# Designing a minibinder for a STAS/SEC14 domain

The target is a STAS/SEC14 domain-containing protein from Maricaulaceae.

Target sequence: MTDLRLERFELEGANVFCARLLGVNRFAQSRENAAALAERLVREQRDGLILDYRACTLDHTIEQFAEIAEIFIARVPKTCRIAYVYGPDNMMHALVMTKRLKAAGYPAAAFADWEGAEGFARKTGR

Starting binder: NKEAIERVLRFIAYLEAFVKQGDSEEAKELLKEYLTEARRLKRADEEGEDEEEIEEILEKIDEIQERFVEYVNNSDDQ

In silico complex, binder last:
């Protein structure tokens, strides 16, 4: 069992925060990380977020994903562009989060590669 | 590939819940296509069909999954 680790960084030349998740992402940790991330996005006034799931494993239920989405919806400004990068084992997880965020009015999208996610998150208009 | 088959079967429950929460005919059509190929995959695996046939079915499933991603990314309603 590999403990979850987050690699955090920023895009060069854009106000976009990036987090790469590595290891096993359990629901309790996911809740805590989502809350901390939402507070960071507000505090730092970020225009975008990229979440890279390619190196993590998660098995959240649909109800658990709804709880995670609500944490973002409660705090993160609707103007923040949110991009997920998925791997073969977590594509549906990225899609569930994306759909819920889009339904709440966020510019959100899911991508199989970093380049697509970067292009989406880096946009400054709509 | 045994891991890919298991992944496809687990995916069905998420897709069904995903489609039920909307009124999109496109999403319903995608789910119908996915279930058709998932049933083919399950049958092929159970009957011990060769890896080439299983790979062909998995490629079709990958294409349908990509269309789901496009649908989700481009959806403006909900």
């Amino acid at each position: 069992m590999t403990d979850l680790r987050l690699e955090r960084f920023e895009l060069e030349g854009a106000n976009v925060f990036c987090a790469r998740l590595l290891g096993v992402n359990r629901f309790a940790q996911s809740r805590e990380n989502a809350a901390a991330l939402a507070e960071r996005l507000v505090r730092e006034q970020r225009d975008g977020l990229i979440l890279d799931y390619r190196a993590c494993t998660l098995d959240h239920t649909i109800e658990q994903f709804a709880e995670i989405a609500e944490i973002f919806i409660a705090r993160v400004p609707k103007t923040c562009r949110i991009a997920y990068v998925y791997g073969p084992d977590n594509m549906m997880h990225a899609l569930v989060m994306t759909k819920r965020l889009k339904a709440a009015g966020y510019p959100a999208a899911a991508f199989a590669d970093w380049e697509g996610a970067e292009g989406f998150a880096r946009k400054t208009g709509r | 590939n045994k891991e890919a088959i298991e992944r496809v079967l687990r995916f069905i429950a998420y897709l069904e819940a995903f489609v039920k929460q909307g009124d999109s005919e496109e999403a319903k059509e995608l789910l119908k296509e996915y279930l058709t190929e998932a049933r083919r995959l399950k049958r092929a695996d159970e009957e011990g069909e060769d890896e080439e046939e299983i790979e062909e079915i998995l490629e079709k499933i990958d294409e349908i999954q990509e269309r789901f991603v496009e649908y989700v990314n481009n959806s403006d309603d909900q």

Every structure and shift in binding here is a computed prediction, untested by measurement.

## 1. V72→Y

Q: What does V72→Y do on the binder's third helix?

A: It gives a predicted loss, so valine stays. Valine lies against the target's L95, T98 and K99. Tyrosine loses T98, although binder F18 picks up target V96. The aromatic ring probably fits this helical surface less snugly than a short, branched side chain.

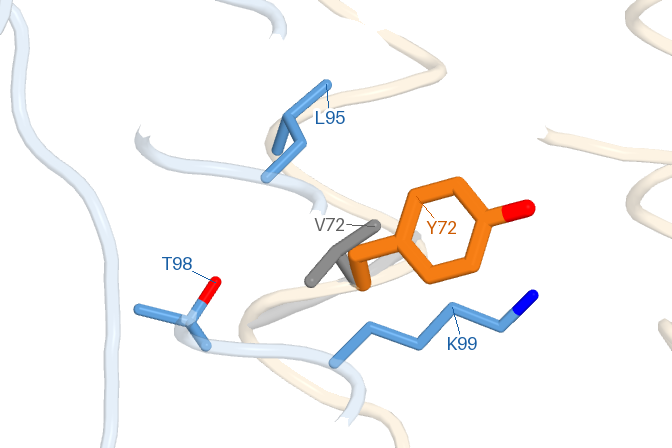
V72→Y beside target L95, T98 and K99, with the old side chain gray, the new one orange and target residues blue. Throughout, dashed lines are the polar contacts of just the one model drawn; the text goes by what most predictions agree on, which may be fewer bonds.

## 2. Y14→K

Q: How does Y14→K fare on the first helix?

A: The modelled interaction gets stronger, and this becomes the working design. Lysine keeps tyrosine's hydrogen bond to the target's H60 backbone and its contact with M92, while trading I62 and H93 for a salt bridge to D59. Binder F18 also reaches target V96. The new charge pair may outweigh the lost ring packing.

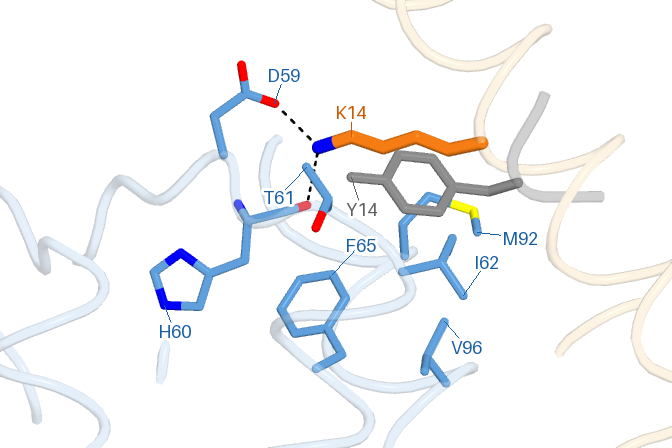
Y14→K with target residues including D59, H60, I62 and M92.

## 3. F18→R

Q: What about F18→R, one helical turn along?

A: A large loss is predicted, and phenylalanine stays. Its ring covers the target's M92, L95, V96 and K99, whereas the arginine variant cannot be placed reliably on the target. A positive charge likely sits poorly among hydrophobic side chains and beside a lysine.

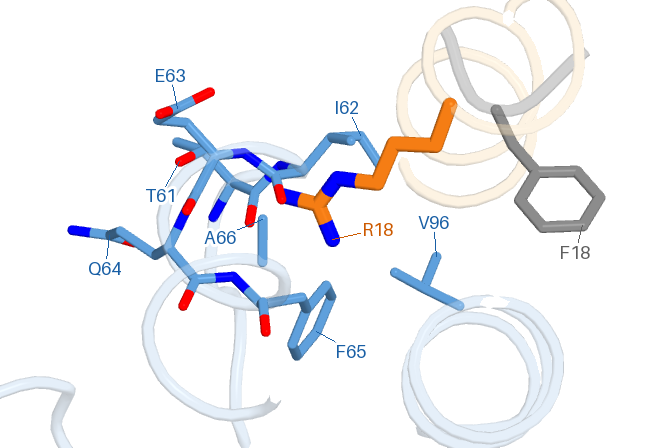
F18→R laid onto the earlier design's pose, near target I62, F65 and V96.

## 4. Q65→E

Q: What follows from Q65→E on the third helix?

A: Predicted binding holds level, and the change is not kept. Glutamine and glutamate share a similar shape and both touch target M91, so the added charge appears tolerated.

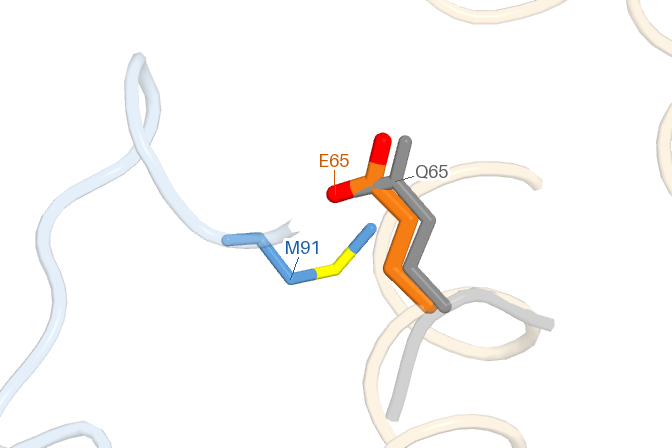
Q65→E beside target M91.

## 5. D76→E

Q: How does D76→E play out in the binder's tail?

A: It makes little predicted difference, and aspartate remains. Neither acid holds a lasting contact with the target, which may be why length hardly matters. Binder F68 loses its contact with target L95 at no evident cost.

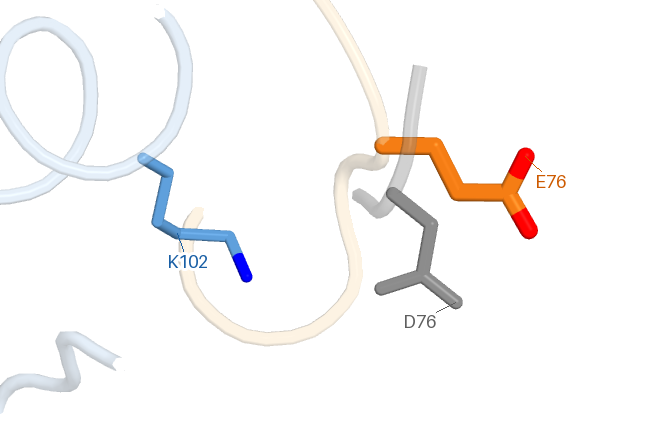
D76→E near target K102.

## 6. F68→M

Q: What comes of F68→M on the third helix?

A: The modelled interaction is about as strong, so F68 stays. Methionine, also hydrophobic, takes over the ring's contact with target L95. Binder K14 exchanges its links to target D59 and H60 for a hydrogen bond to the D89 backbone, and binder V69 leaves target A110, with little net effect.

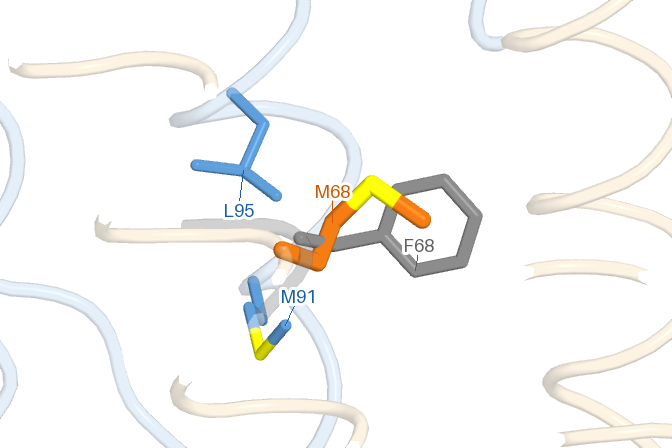
F68→M beside target M91 and L95.

## 7. V72→W

Q: Where does V72→W take the design?

A: To a large predicted loss, and valine is retained. Its packing against target L95, T98 and K99 gives way to a complex with no dependable arrangement. Together with the tyrosine result, this suggests limited room for a ring here.

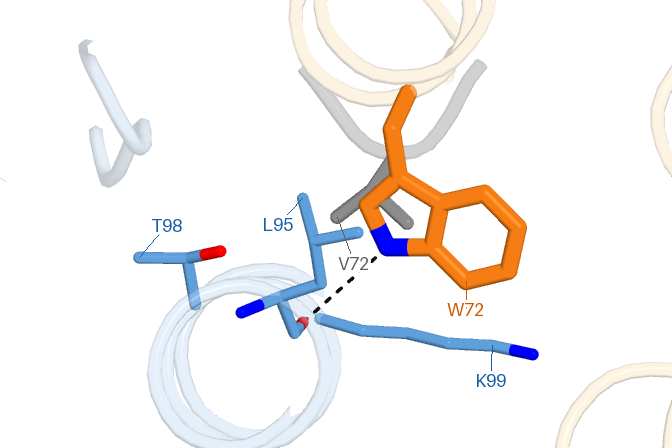
V72→W with target L95, T98 and K99.

## 8. Q65→I

Q: What happens when Q65→I makes that position hydrophobic?

A: The change is expected to hurt and is dropped. Isoleucine still meets target M91, and binder K14 gains a hydrogen bond to the target's D59 backbone, so the contacts leave the loss unexplained. Since glutamate is tolerated, a longer, polar side chain may suit this spot.

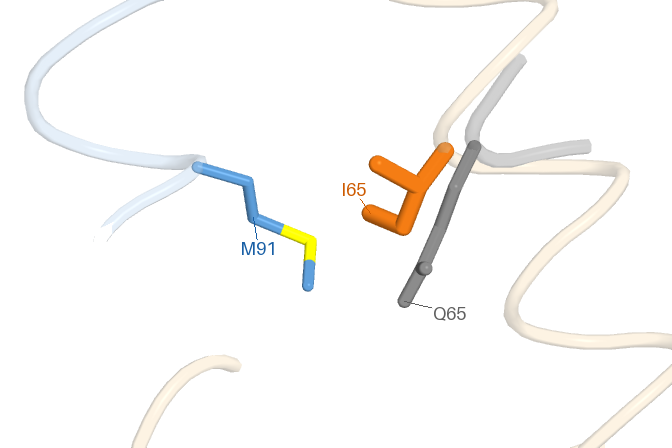
Q65→I beside target M91.

## 9. N73→D

Q: What is the effect of N73→D, at the end of the third helix?

A: The modelled interaction gets much weaker, so asparagine stays. N73 rests against target A109 and A110, hydrogen-bonds to the A110 backbone, and bonds through its own backbone to target K102. With aspartate, no convincing complex emerges. Asparagine's amide can donate a hydrogen bond and a carboxylate cannot, a plausible cause.

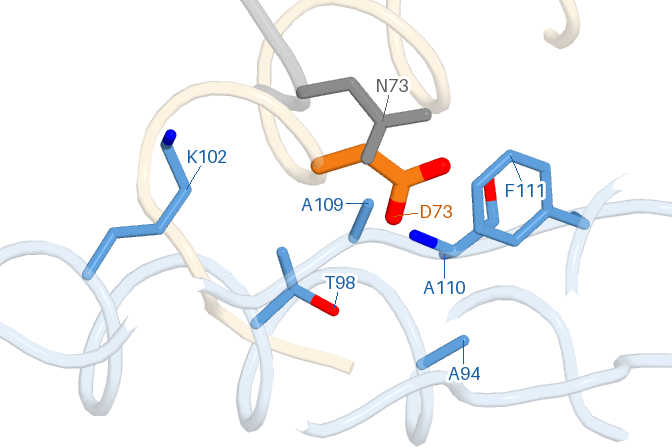
N73→D laid onto the earlier design's pose, near target K102, A109 and A110.

## 10. D77→F

Q: What does D77→F do in the tail?

A: It brings a large predicted gain and joins the working design. Aspartate has no stable partner, but phenylalanine settles against target K99, K102 and A103. Binder Q78 also reaches A103, while binder N73 stops packing against target A110. Lysines have long hydrocarbon stems, and with alanine these probably offer the ring a nonpolar bed.

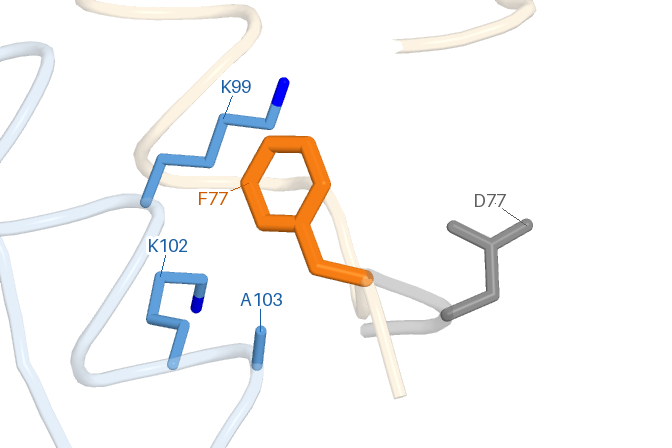
D77→F with target K99, K102 and A103.

## 11. D62→H

Q: And D62→H, earlier in the third helix?

A: Predicted binding is essentially unchanged, and D62 remains. Neither residue engages the target consistently, suggesting a position outside the core of the interface.

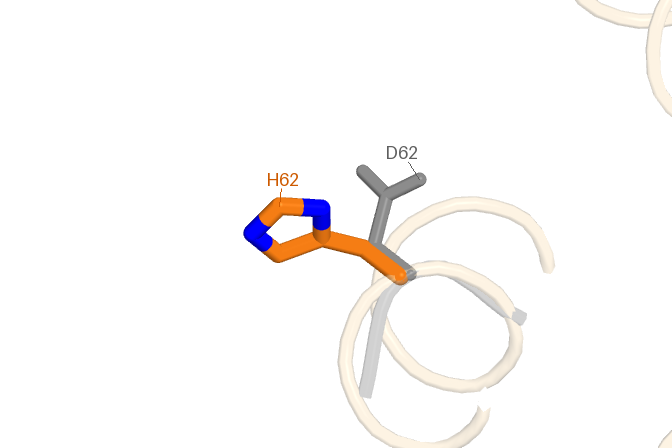
D62→H, with no target residue close enough to draw.

## 12. E66→D

Q: How does shortening a third-helix acid with E66→D turn out?

A: The prediction is neutral, so E66 stays. Unlike glutamate, which has no regular contact, aspartate hydrogen-bonds to target Y86, and binder K14 adds a bond to the target's D59 backbone. However, binder F18 and V69 lose target M92 and M91, respectively. New hydrogen bonds and lost packing may cancel.

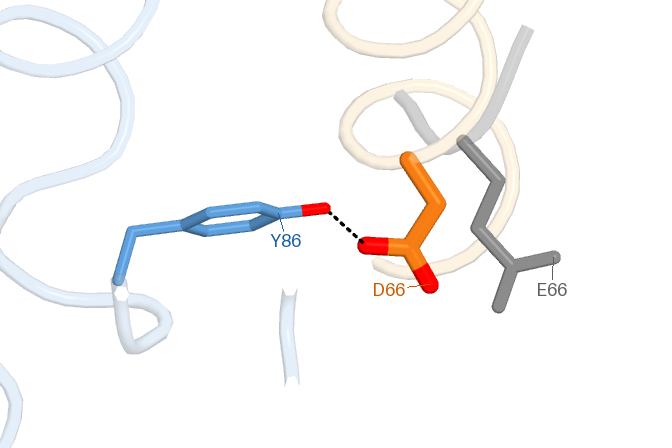
E66→D beside target Y86.

## 13. S75→T

Q: What results from S75→T in the tail?

A: Neither gain nor loss is predicted, and the working design stands. Both residues hydrogen-bond to target K102 through their backbone, which likely makes the extra methyl unimportant. The backbone of binder V72 also gains a bond to K102.

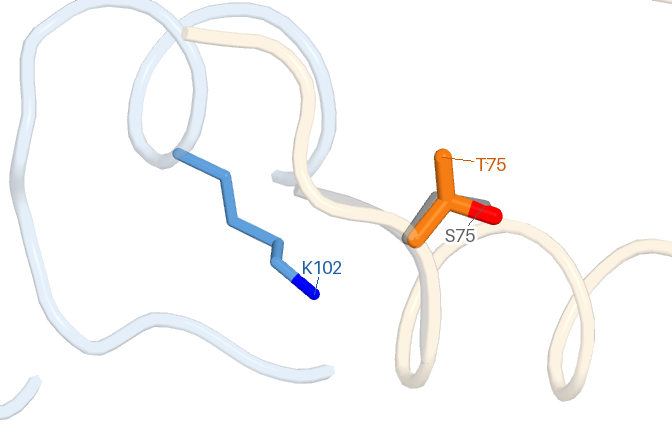
S75→T beside target K102.

## 14. E29→A, D62→H and E66→D

Q: What do E29→A, D62→H and E66→D do together?

A: The modelled interaction stays much the same, and none is kept. Position 29, on the second helix, remains out of contact. Binder H62 now touches target P88 as binder R7 lets go of it, and D66 again bonds to target Y86. Target M91 swaps binder V69 for L15, and binder K14 gains a bond to the target's D59 backbone. The contacts seem mostly to be redistributed.

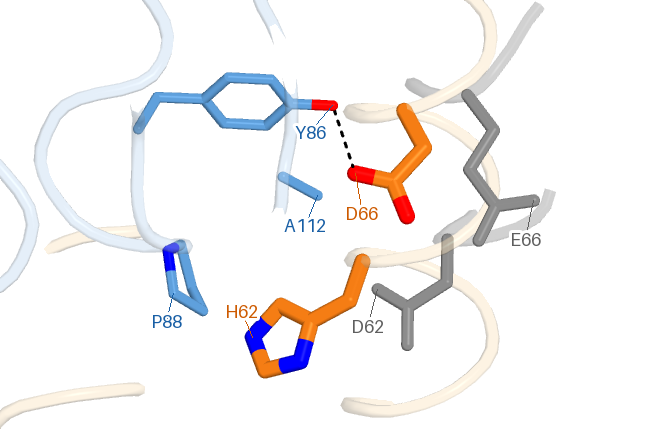
E66→D and D62→H with target Y86, P88 and A112.

## 15. V69→N

Q: How does the interface respond to V69→N on the third helix?

A: This is expected to hurt badly, so valine stays. V69 nestles among target Y86, M91, L95 and A110, while the asparagine variant finds no trustworthy placement. Burying an amide in this largely nonpolar patch probably costs hydrogen bonds to water without replacing them.

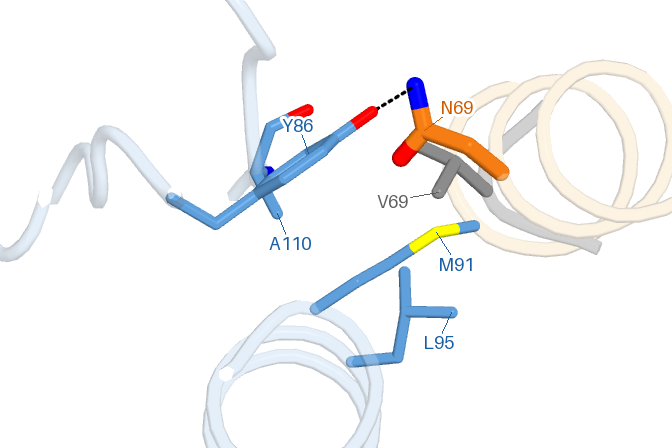
V69→N among target Y86, M91, L95 and A110.

## 16. F77→W

Q: What if F77→W enlarges the ring in the tail?

A: The predicted loss is large, and F77 remains. Of the target's K99, K102 and A103, tryptophan keeps only K99. Binder Q78 also loses A103, and binder R7 its hydrogen bond to the target's P88 backbone. The wider ring may be unable to seat itself as phenylalanine does.

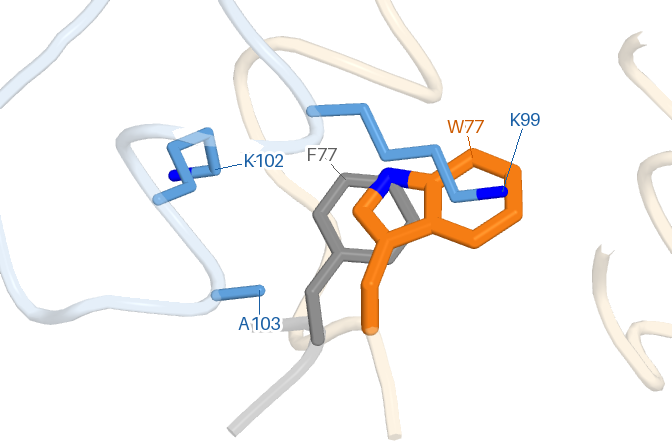
F77→W with target K99, K102 and A103.

## 17. F77→I

Q: And what if F77→I puts a branched chain there?

A: The modelled interaction gets far weaker, so again F77 remains. Isoleucine touches target K99 and A103 but misses K102, and binder Q78 comes away from A103. Hydrophobicity alone seems insufficient: the site apparently favors phenylalanine's size and flat shape.

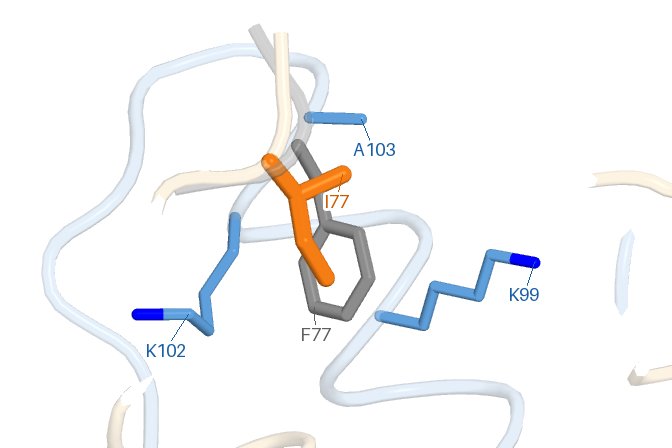
F77→I with target K99, K102 and A103.

## 18. R7→Q, F11→D and S75→T

Q: What happens when R7→Q and F11→D on the first helix accompany S75→T?

A: The combination is expected to help, and all three are carried forward. Q7 still touches target D89 but gives up arginine's salt bridge there and its links to P88. D11 keeps target M92 and loses M91, while T75 preserves the backbone bond to target K102. Binder K14 trades its bonds with target D59 and H60 for packing against I62, and binder V72 loses target K99.

These mostly lost contacts do not explain the gain. S75→T is neutral alone and the other changes are not isolated, so no single one earns the credit.

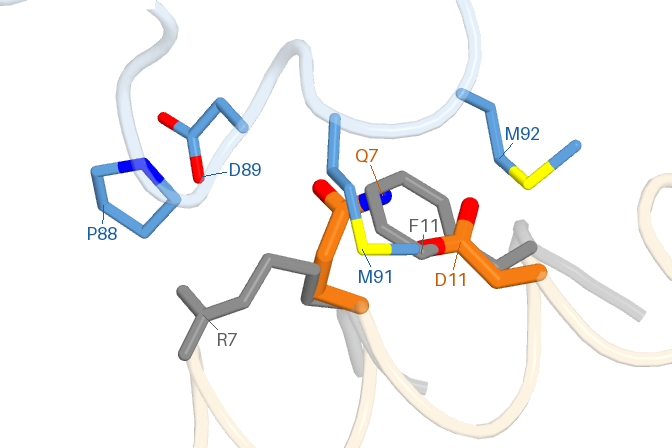
F11→D and R7→Q with target P88, D89, M91 and M92.

## What this target wants from a binder

The best design carries R7→Q, F11→D, Y14→K, S75→T and D77→F, for a large predicted gain over the start.

Final binder: NKEAIEQVLRDIAKLEAFVKQGDSEEAKELLKEYLTEARRLKRADEEGEDEEEIEEILEKIDEIQERFVEYVNNTDFQ

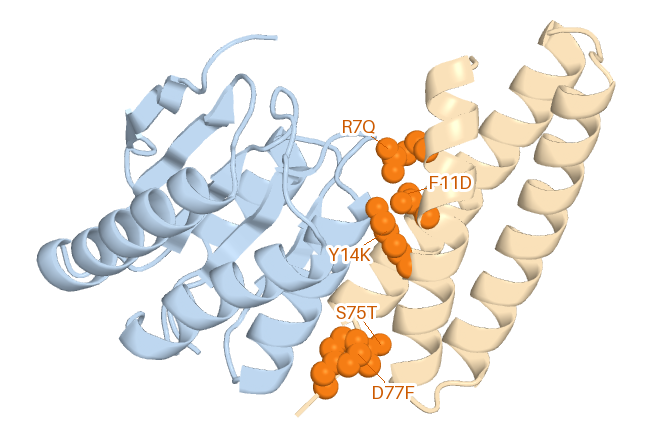
The final complex, with the target pale blue, the binder pale orange and side chains that differ from the start as orange spheres.

The predictions favor a hydrophobic center around target L95, made from the binder's aromatic F18 and compact V69 and V72. Beside it, they favor a neutral amide at binder position 73, bonded to the target's A110 backbone, and phenylalanine at 77, spanning target K99, K102 and A103.

Polar residues appear to suit the edges. Lysine is preferred to tyrosine at binder position 14, although its salt bridge is absent from the final model. Position 65 accepts glutamine or glutamate, and Q7 and D11 are supported only as a set with T75.

The binder changes that the predictions warn against are arginine at 18, isoleucine at 65, asparagine at 69, large rings at 72, aspartate at 73, and tryptophan or isoleucine in place of F77.